# Mutating a minibinder against a DeoR family regulator

The target was a DeoR family transcriptional regulator from Dolosicoccus paucivorans.

Target sequence: MLTKQRHREIIQALEEEEMVTLRHLVDALGVSESTIRRDLSKLEKAGRLVRVHGGARRVDLNEVELSLEMKKTRRIKEKERIAQKAVKFIHSGQTLFIDAGTTTLALIPHLTSFASLTVVTNGIAQAEILTDLGIETILLGGTVKHGTKAIVGSSAEAALQNYYFDVAFIGMNGIDETFGLTTPSVEEAIIKKLAIRQSDKTCLLADQSKLGQRFFAKVAPIEDVTWISE

The starting binder, 89 residues long: MSDDERRREIRYILREALRLASDLNDEDAEEQAEDAEDDLDDGDGDIDDIIYSIIHILFSLVHSIDDDDDGYTVDRLERAAQALRDAMK

Predicted complex (target, then binder):
């Protein structure tokens, strides 16, 4: 029996039964226990089943949710590492732009180390935390994007054009060697473009997973920013 | 939730799973999602078997996410898993 066919039969058995024993699989497939153990290990590694004592069982939704939570926890650690590197571009007395987004949000607790900062942001969460920390904050007014909750639109753009920044900290969805910096939303891309134009220096806060990704709206060439990654 | 509402939600979840499988270049998950959608469309499939198929597809997709994961993909999968949990109630 081919390994691929044997794996298919193991999965089919789990579709019919919630759990199968090693003995059941040995008897049903006519192969050694060591062969079945190797098959179950490969199938578990591929996410096709869960190994249990003496057999295997179906994956349930709790395993999906737990695995996603573990990946989110790793993402939080990566954002903290990015924030720790980004802090090196900040000096007391500066005026900063801080983009909406979860990676730039991680930077904000680090700002308490500096005196006399002024921060402009289009992020609702950013503004809340900044003001709680006693940092001089200007929140751009405008339309709130449903998914990202970034503030965008002509009012935000007009206000942003009246400011000049020592440093901008922006997020990005796509970093492509050929197509540059991209994001899905034209309205968010305009805010990011303006932040770059209005700043002496722009730090892009983005983990390595953004490399090789391309989205609809171009923001800028890679060379226009300093990319800070984990 | 009515049976018709539940089937509509499951179809939306399968469509998202199919998009995610394509985005991740996971051909096995893509095929499984297409097969599950066909079973749903035919009206023959036990809804509980289709739900199990979706759980399996979602778990496979979690394991297809690169170690350098795009937070966007994890968030989409999390929303799909939550939608499925709500449909199972």
């Amino acid at each position: 029996m081919l390994t691929k066919q044997r794996h298919r039969e193991i999965i089919q058995a789990l579709e019919e039964e919630e759990m199968v024993t090693l003995r059941h699989l040995v008897d049903a497939l006519g192969v050694s226990e060591s062969t079945i153990r190797r098959d179950l290990s490969k199938l578990e590694k591929a996410g096709r089943l869960v190994r249990v004592h003496g057999g295997a069982r179906r994956v349930d939704l709790n395993e999906v949710e737990l695995s996603l939570e573990m990946k989110k926890t790793r993402r939080i650690k990566e954002k903290e590492r990015i924030a720790q590197k980004a802090v090196k571009f900040i000096h007391s007395g500066q005026t900063l732009f801080i983009d909406a987004g979860t990676t730039t949000l991680a930077l904000i607790p680090h700002l308490t180390s500096f005196a006399s900062l002024t921060v402009v942001t289009n992020g609702i969460a950013q503004a809340e935390i900044l003001t709680d920390l006693g940092i001089e904050t200007i929140l751009l007014g405008g339309t709130v994007k449903h998914g990202t909750k970034a503030i965008v639109g002509s009012s935000a753009e007009a206000a942003l054009q009246n400011y000049y920044f020592d440093v901008a900290f922006i997020g990005m969805n796509g970093i492509d060697e050929t197509f540059g910096l991209t994001t899905p939303s034209v309205e968010e891309a305009i805010i990011k473009k303006l932040a770059i134009r209005q700043s002496d220096k722009t730090c892009l806060l983005a983990d390595q997973s953004k490399l090789g990704q391309r989205f609809f709206a171009k923001v800028a060439p890679i060379e226009d920013v300093t990319w800070i990654s984990e | 939730m009515s049976d018709d509402e539940r089937r509509r939600e499951i179809r939306y979840i399968l469509r998202e799973a199919l998009r995610l499988a394509s985005d991740l270049n996971d051909e096995d998950a893509e095929e499984q999602a297409e097969d599950a959608e066909d079973d749903l469309d035919d009206g023959d499939g036990d809804i509980d078997d289709i739900i199990y198929s979706i759980i399996h597809i979602l778990f496979s997709l979690v394991h297809s996410i690169d170690d350098d994961d795009d937070g966007y993909t994890v968030d989409r999968l999390e929303r799909a898993a939550q939608a499925l949990r709500d449909a199972m109630k």

The site centred on a hydrophobic stretch of the target, Val59, Leu61, Val64 and Leu68, bordered by the Gly47–Arg48 loop and charged residues such as Glu15 and Lys72. The starting binder met it mainly with helices 3 and 4. All structures and binding outcomes here came from computation, and none was measured.

1. Phenylalanine 59 to tyrosine with glutamate 78 to serine tied with the starting design in predicted binding. The tyrosine lay against the same target residues as the phenylalanine: Gly47, Val59, Glu63 and Val64. The serine gave up a salt bridge to target Lys72 but also removed a negative charge near target Glu69, effects that may have cancelled. Neither mutation was kept.

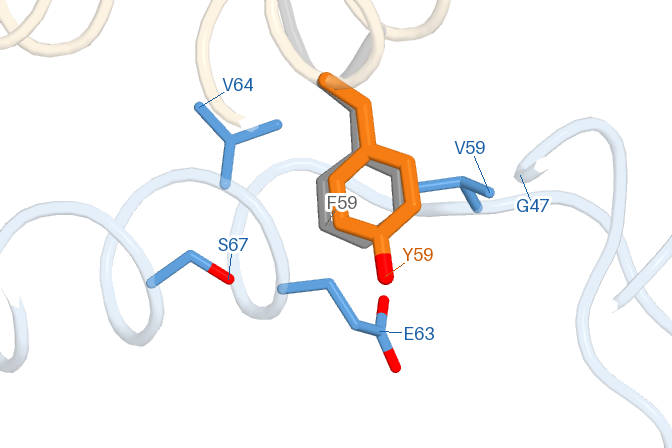
Phenylalanine 59 (gray, old) to tyrosine (orange, new), with target Gly47, Val59, Glu63 and Val64 in blue. Dashes in these pictures mark polar contacts in a single prediction; the text goes by what most predictions agree on, which may be fewer bonds.

2. Carrying tyrosine 52 to threonine and valine 74 to alanine, the binder was predicted to attach about as firmly as before. Threonine lost touch with target Glu15 but hydrogen-bonded to target Arg58, while alanine only grazed target Lys72. A new salt bridge from binder Asp66 to target Lys71 perhaps offset the lost packing. The starting design stood.

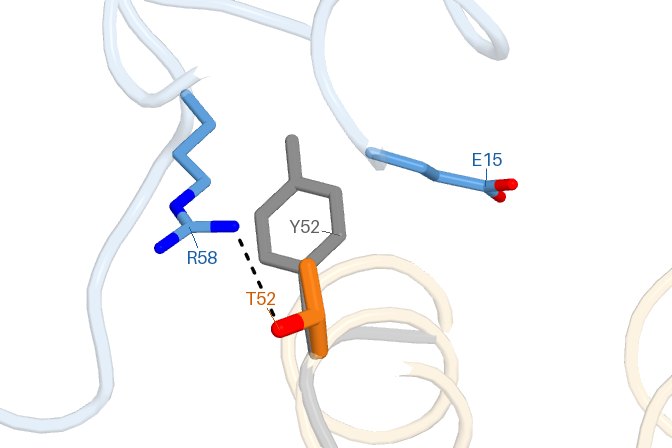
Tyrosine 52 to threonine near target Glu15 and Arg58, with the old binder overlaid on the new pose.

3. In the modelling, aspartate 49 to arginine with histidine 56 to threonine appeared to boost binding. On helix 3, the aspartate had no steady partner, whereas the longer, positive arginine formed a salt bridge with target Glu15. Threonine stayed against target Arg48 without the histidine's hydrogen bonds. Helix 2 also joined in, its Glu31 pairing with target Arg8 and its Gln32 bonding to target Arg48. Better charge matching was a plausible cause, though neither mutation was tested alone. Both were carried forward.

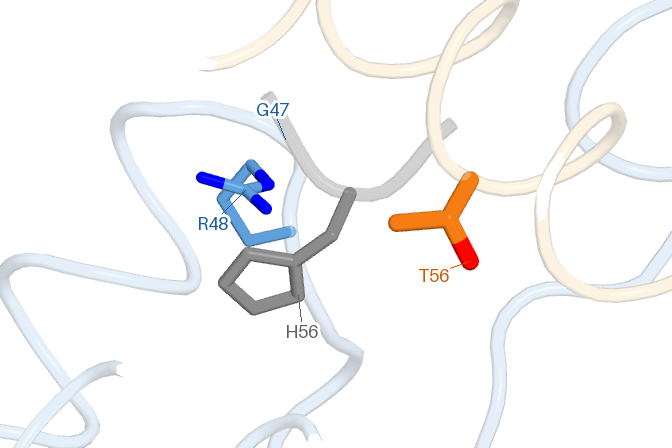
Histidine 56 to threonine beside target Gly47 and Arg48.

4. Aspartate 69 to glutamate with alanine 81 to lysine, set against the best design so far, gave a predicted tie. The loop aspartate's salt bridge and backbone hydrogen bond to target Arg75 disappeared, while the lysine on helix 4 reached across target Leu61 and paired with target Glu65. This exchange was not kept.

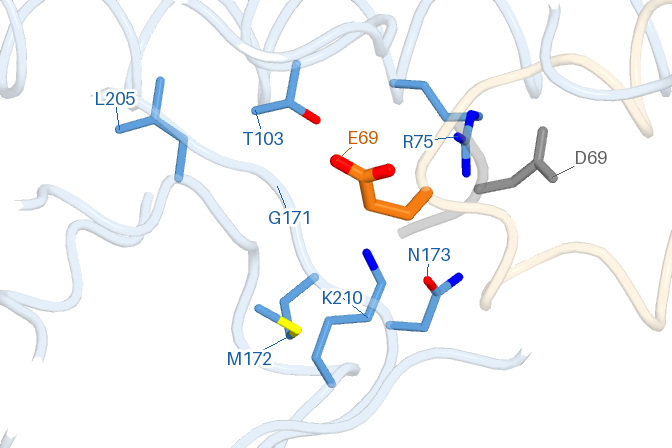
Aspartate 69 to glutamate near target Arg75, Thr103 and Lys210, with the old binder overlaid on the new pose.

5. With phenylalanine 59 to serine and glutamine 82 to phenylalanine, the binder was expected to hold the target more firmly. Serine surrendered the ring's contacts with target Glu63 and Val64, stayed against target Val59, and hydrogen-bonded to the backbone of target Gly47. Binder Ser53 and Ser60 gained contacts with target Glu15 and Arg48, respectively, so the small side chain may have let helix 3 seat better. Position 82 had no steady target contact before or after, though an indirect contribution remained possible. This became the best design so far.

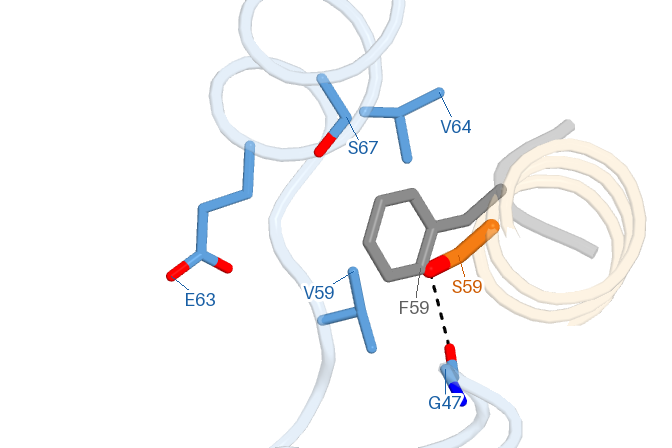
Phenylalanine 59 to serine among target Gly47, Val59, Glu63 and Val64.

6. Glutamate 31 to asparagine with serine 60 to asparagine appeared neutral for computed binding. Position 31 lost its salt bridge to target Lys4. The asparagine at 60 remained against target Arg48 and added a hydrogen bond to the backbone of target Ala46, possibly compensating. The pair was dropped.

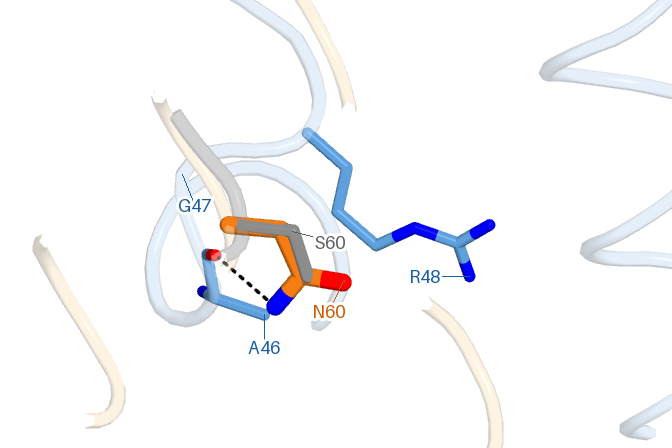
Serine 60 to asparagine beside target Ala46, Gly47 and Arg48.

7. When arginine 49 to alanine with leucine 77 to lysine was compared with the best design so far, the predicted advantage went to the latter. Alanine could not keep the salt bridge to target Glu15. The lysine on helix 4 still rested on target Leu68 but brought a positive charge close to target Lys71. Either change could have explained the decline.

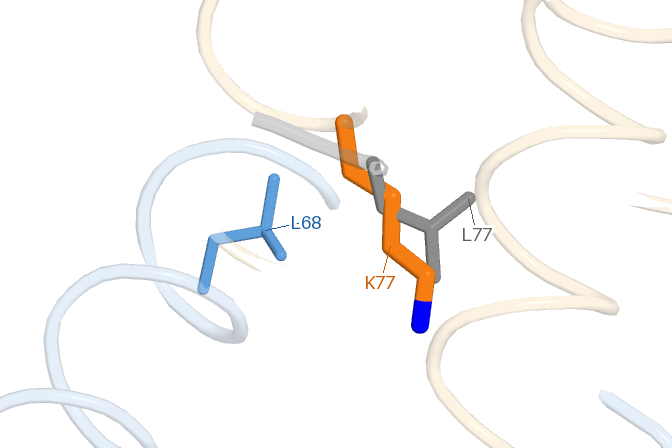
Leucine 77 to lysine next to target Leu68.

8. Bearing serine 60 to alanine and histidine 63 to valine, the binder was predicted to grip about equally well. Alanine preserved the contact with target Arg48, and valine touched target Ala46 while losing target Gly47. This end of helix 3 seemed not to need those polar groups, but the best design so far was unchanged.

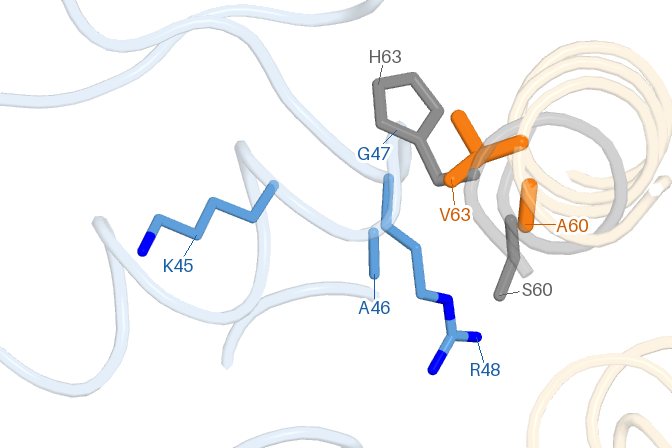
Histidine 63 to valine and serine 60 to alanine, with target Lys45 through Arg48.

9. By the calculations, arginine 49 to methionine with aspartate 70 to tyrosine appeared to compromise binding severely. Methionine still lay along target Glu15 but had no charge to pair with it. The loop aspartate had only brushed target Thr102, whereas the tyrosine settled against target Gly147 and Thr148. The pose shifted, and binder Gln32 and Ser53 lost their hydrogen bonds to target Glu15. Together with design 7, this suggested that the arginine's charge mattered, although the tyrosine may also have displaced the binder.

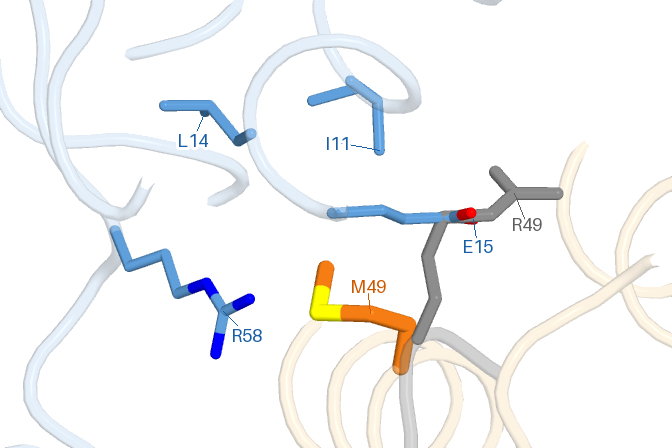
Arginine 49 to methionine near target Ile11, Leu14, Glu15 and Arg58, with the old binder overlaid on the new pose.

10. Leucine 77 to valine with glutamate 78 to tryptophan drew level with the best design so far in predicted binding. Valine kept the hydrophobic contact with target Leu68. Tryptophan covered target Leu68 and Glu69, giving up both the attraction to target Lys72 and the repulsion from target Glu69. Neither was adopted.

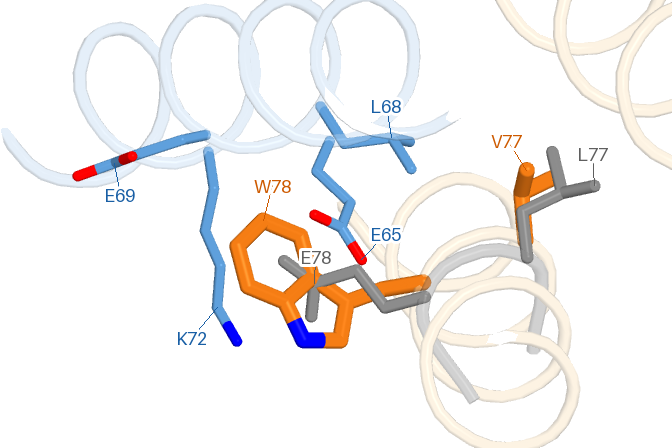
Glutamate 78 to tryptophan and leucine 77 to valine, with target Glu65, Leu68, Glu69 and Lys72.

11. Carrying tyrosine 52 to phenylalanine and serine 59 to arginine, the binder was predicted to attach far less firmly. The tyrosine had leaned on target Arg58, and the serine had bonded to target Gly47. The variant could not be placed reliably, so there were no new contacts to interpret. Crowding by the long arginine was a reasonable guess, but no more.

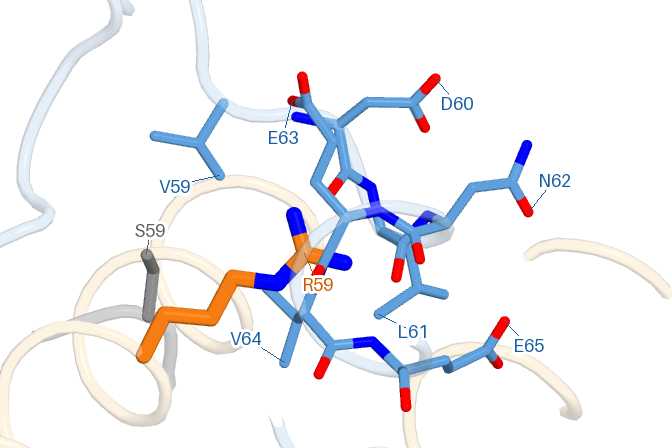
Serine 59 to arginine near target Val59 through Glu65, with the variant overlaid on the earlier design's pose.

12. Tyrosine 52 to leucine with arginine 85 to leucine looked neutral in the predictions. The leucine at 52 fitted against target Glu15 and Arg58, so a ring seemed unnecessary there. The one at 85 kept contact with target Leu61 but lost the hydrogen bond to target Asn62 and the salt bridge to target Glu65. Both were set aside.

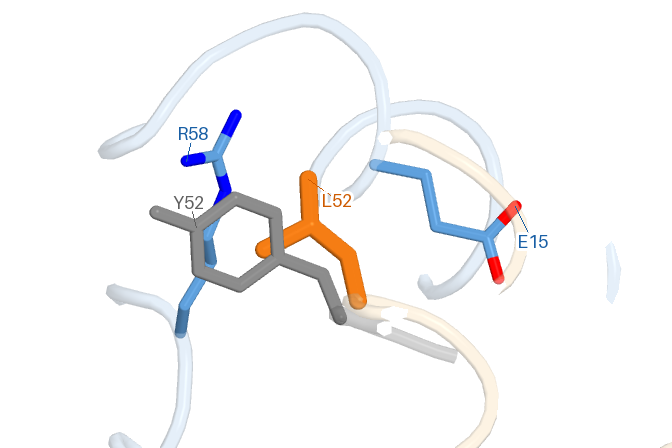
Tyrosine 52 to leucine beside target Glu15 and Arg58.

13. Serine 59 to tryptophan with histidine 63 to asparagine, against the best design so far, was at a large predicted disadvantage. Both original residues had touched target Gly47. In a shifted pose, the tryptophan instead lay on target Val64 and Leu68, and the asparagine bonded to target Lys71. The bulky indole may have pushed helix 3 off its seat, consistent with a preference for a small residue at 59, though the asparagine could have shared the blame.

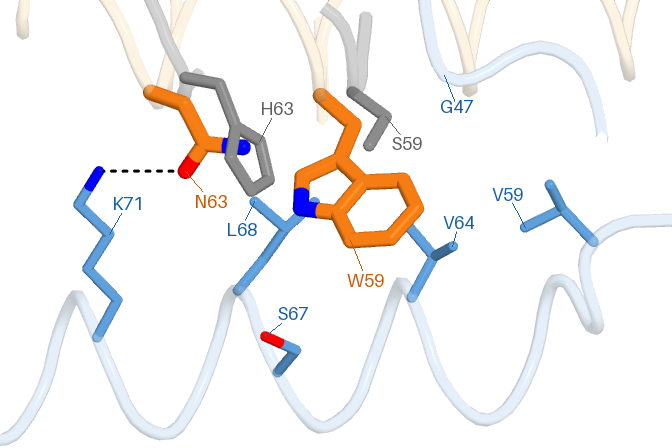
Serine 59 to tryptophan and histidine 63 to asparagine near target Gly47, Val64, Leu68 and Lys71, with the old binder overlaid on the new pose.

14. With aspartate 68 to asparagine and glutamate 78 to aspartate, the modelled attachment was about as firm as before. In the loop, asparagine turned a glancing contact with target Gln213 into a hydrogen bond. The shorter acid at 78 still paired with target Lys72 but no longer rested on target Leu68. Neither went forward.

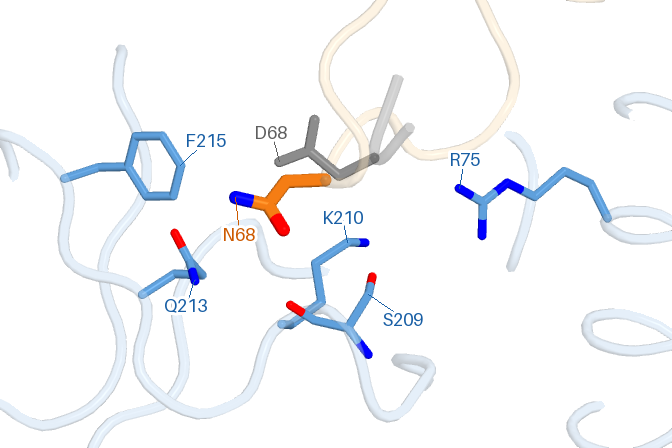
Aspartate 68 to asparagine near target Ser209, Lys210 and Gln213.

15. Isoleucine 55 to valine with isoleucine 65 to leucine appeared to leave computed binding much the same. Valine, a carbon shorter, lost target Val59 but remained against target Asp60 and Leu61, while leucine took over the contact with target Lys71. These conservative swaps were tolerated but not retained.

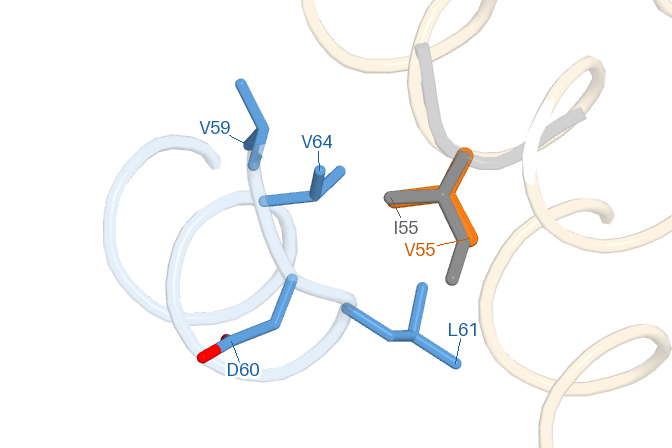
Isoleucine 55 to valine with target Val59, Asp60, Leu61 and Val64.

16. Aspartate 28 to phenylalanine with aspartate 67 to glutamine matched the best design so far in predicted binding, without replacing it. On helix 2, the phenylalanine traded salt bridges to target Lys4 and Arg48 for packing against target Ile11 and Arg48. The glutamine lost the loop's salt bridge to target Arg74. Binder Asp26 stepped in to pair with target Arg48, which may have cushioned the losses.

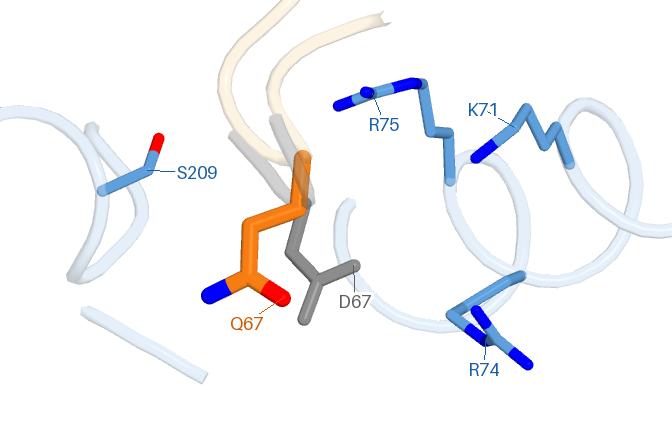
Aspartate 67 to glutamine near target Lys71, Arg74, Arg75 and Ser209.

17. Given aspartate 68 to glutamate and methionine 88 to phenylalanine, the binder was expected to attach with similar firmness. The longer acid hydrogen-bonded to target Thr103 and the backbone of target Thr102, and paired with target Lys210. Position 88 lost its faint contact with target Leu61. The contacts did not explain why the added bonds brought no gain, and the pair was not kept.

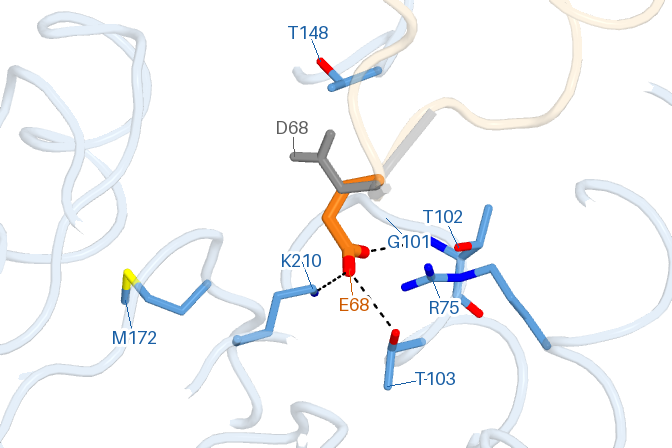
Aspartate 68 to glutamate near target Thr102, Thr103 and Lys210, with the old binder overlaid on the new pose.

The best design overall was design 5, predicted to bind far better than the start. It carried aspartate 49 to arginine, histidine 56 to threonine, phenylalanine 59 to serine and glutamine 82 to phenylalanine.

Final sequence: MSDDERRREIRYILREALRLASDLNDEDAEEQAEDAEDDLDDGDGDIDRIIYSIITILSSLVHSIDDDDDGYTVDRLERAAFALRDAMK

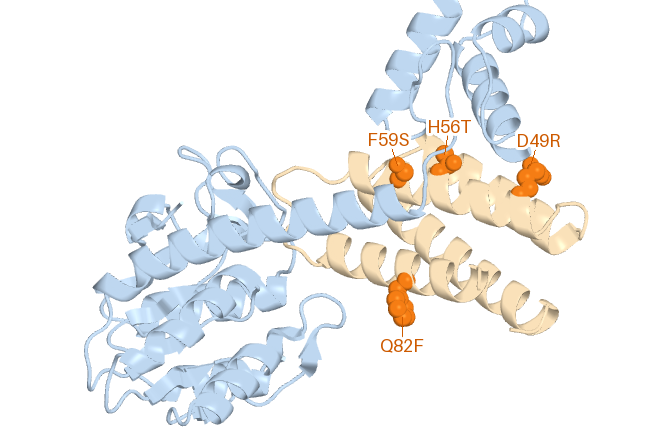
The final complex, with the target pale blue, the binder pale orange and the mutated side chains as orange spheres.

The predictions favored a binder that covered the target's hydrophobic stretch with aliphatic side chains: Ile55 and Leu84 against target Leu61, and Val62 and Leu77 against target Leu68. Along helix 3, they favored a long, positive residue at 49 facing target Glu15, threonine at 56 against target Arg48, and a small hydrogen-bond donor at 59 beside target Gly47. Acids on helix 2 complemented target Lys4, Arg8 and Arg48, while binder positions 52, 60, 68 and 78 accepted varied side chains. Because mutations always came in pairs, these assignments remained inferences. On that evidence, the things to avoid were losing the positive charge at 49, putting arginine or tryptophan at 59 and, less certainly, placing lysine at 77 or a large aromatic at 70.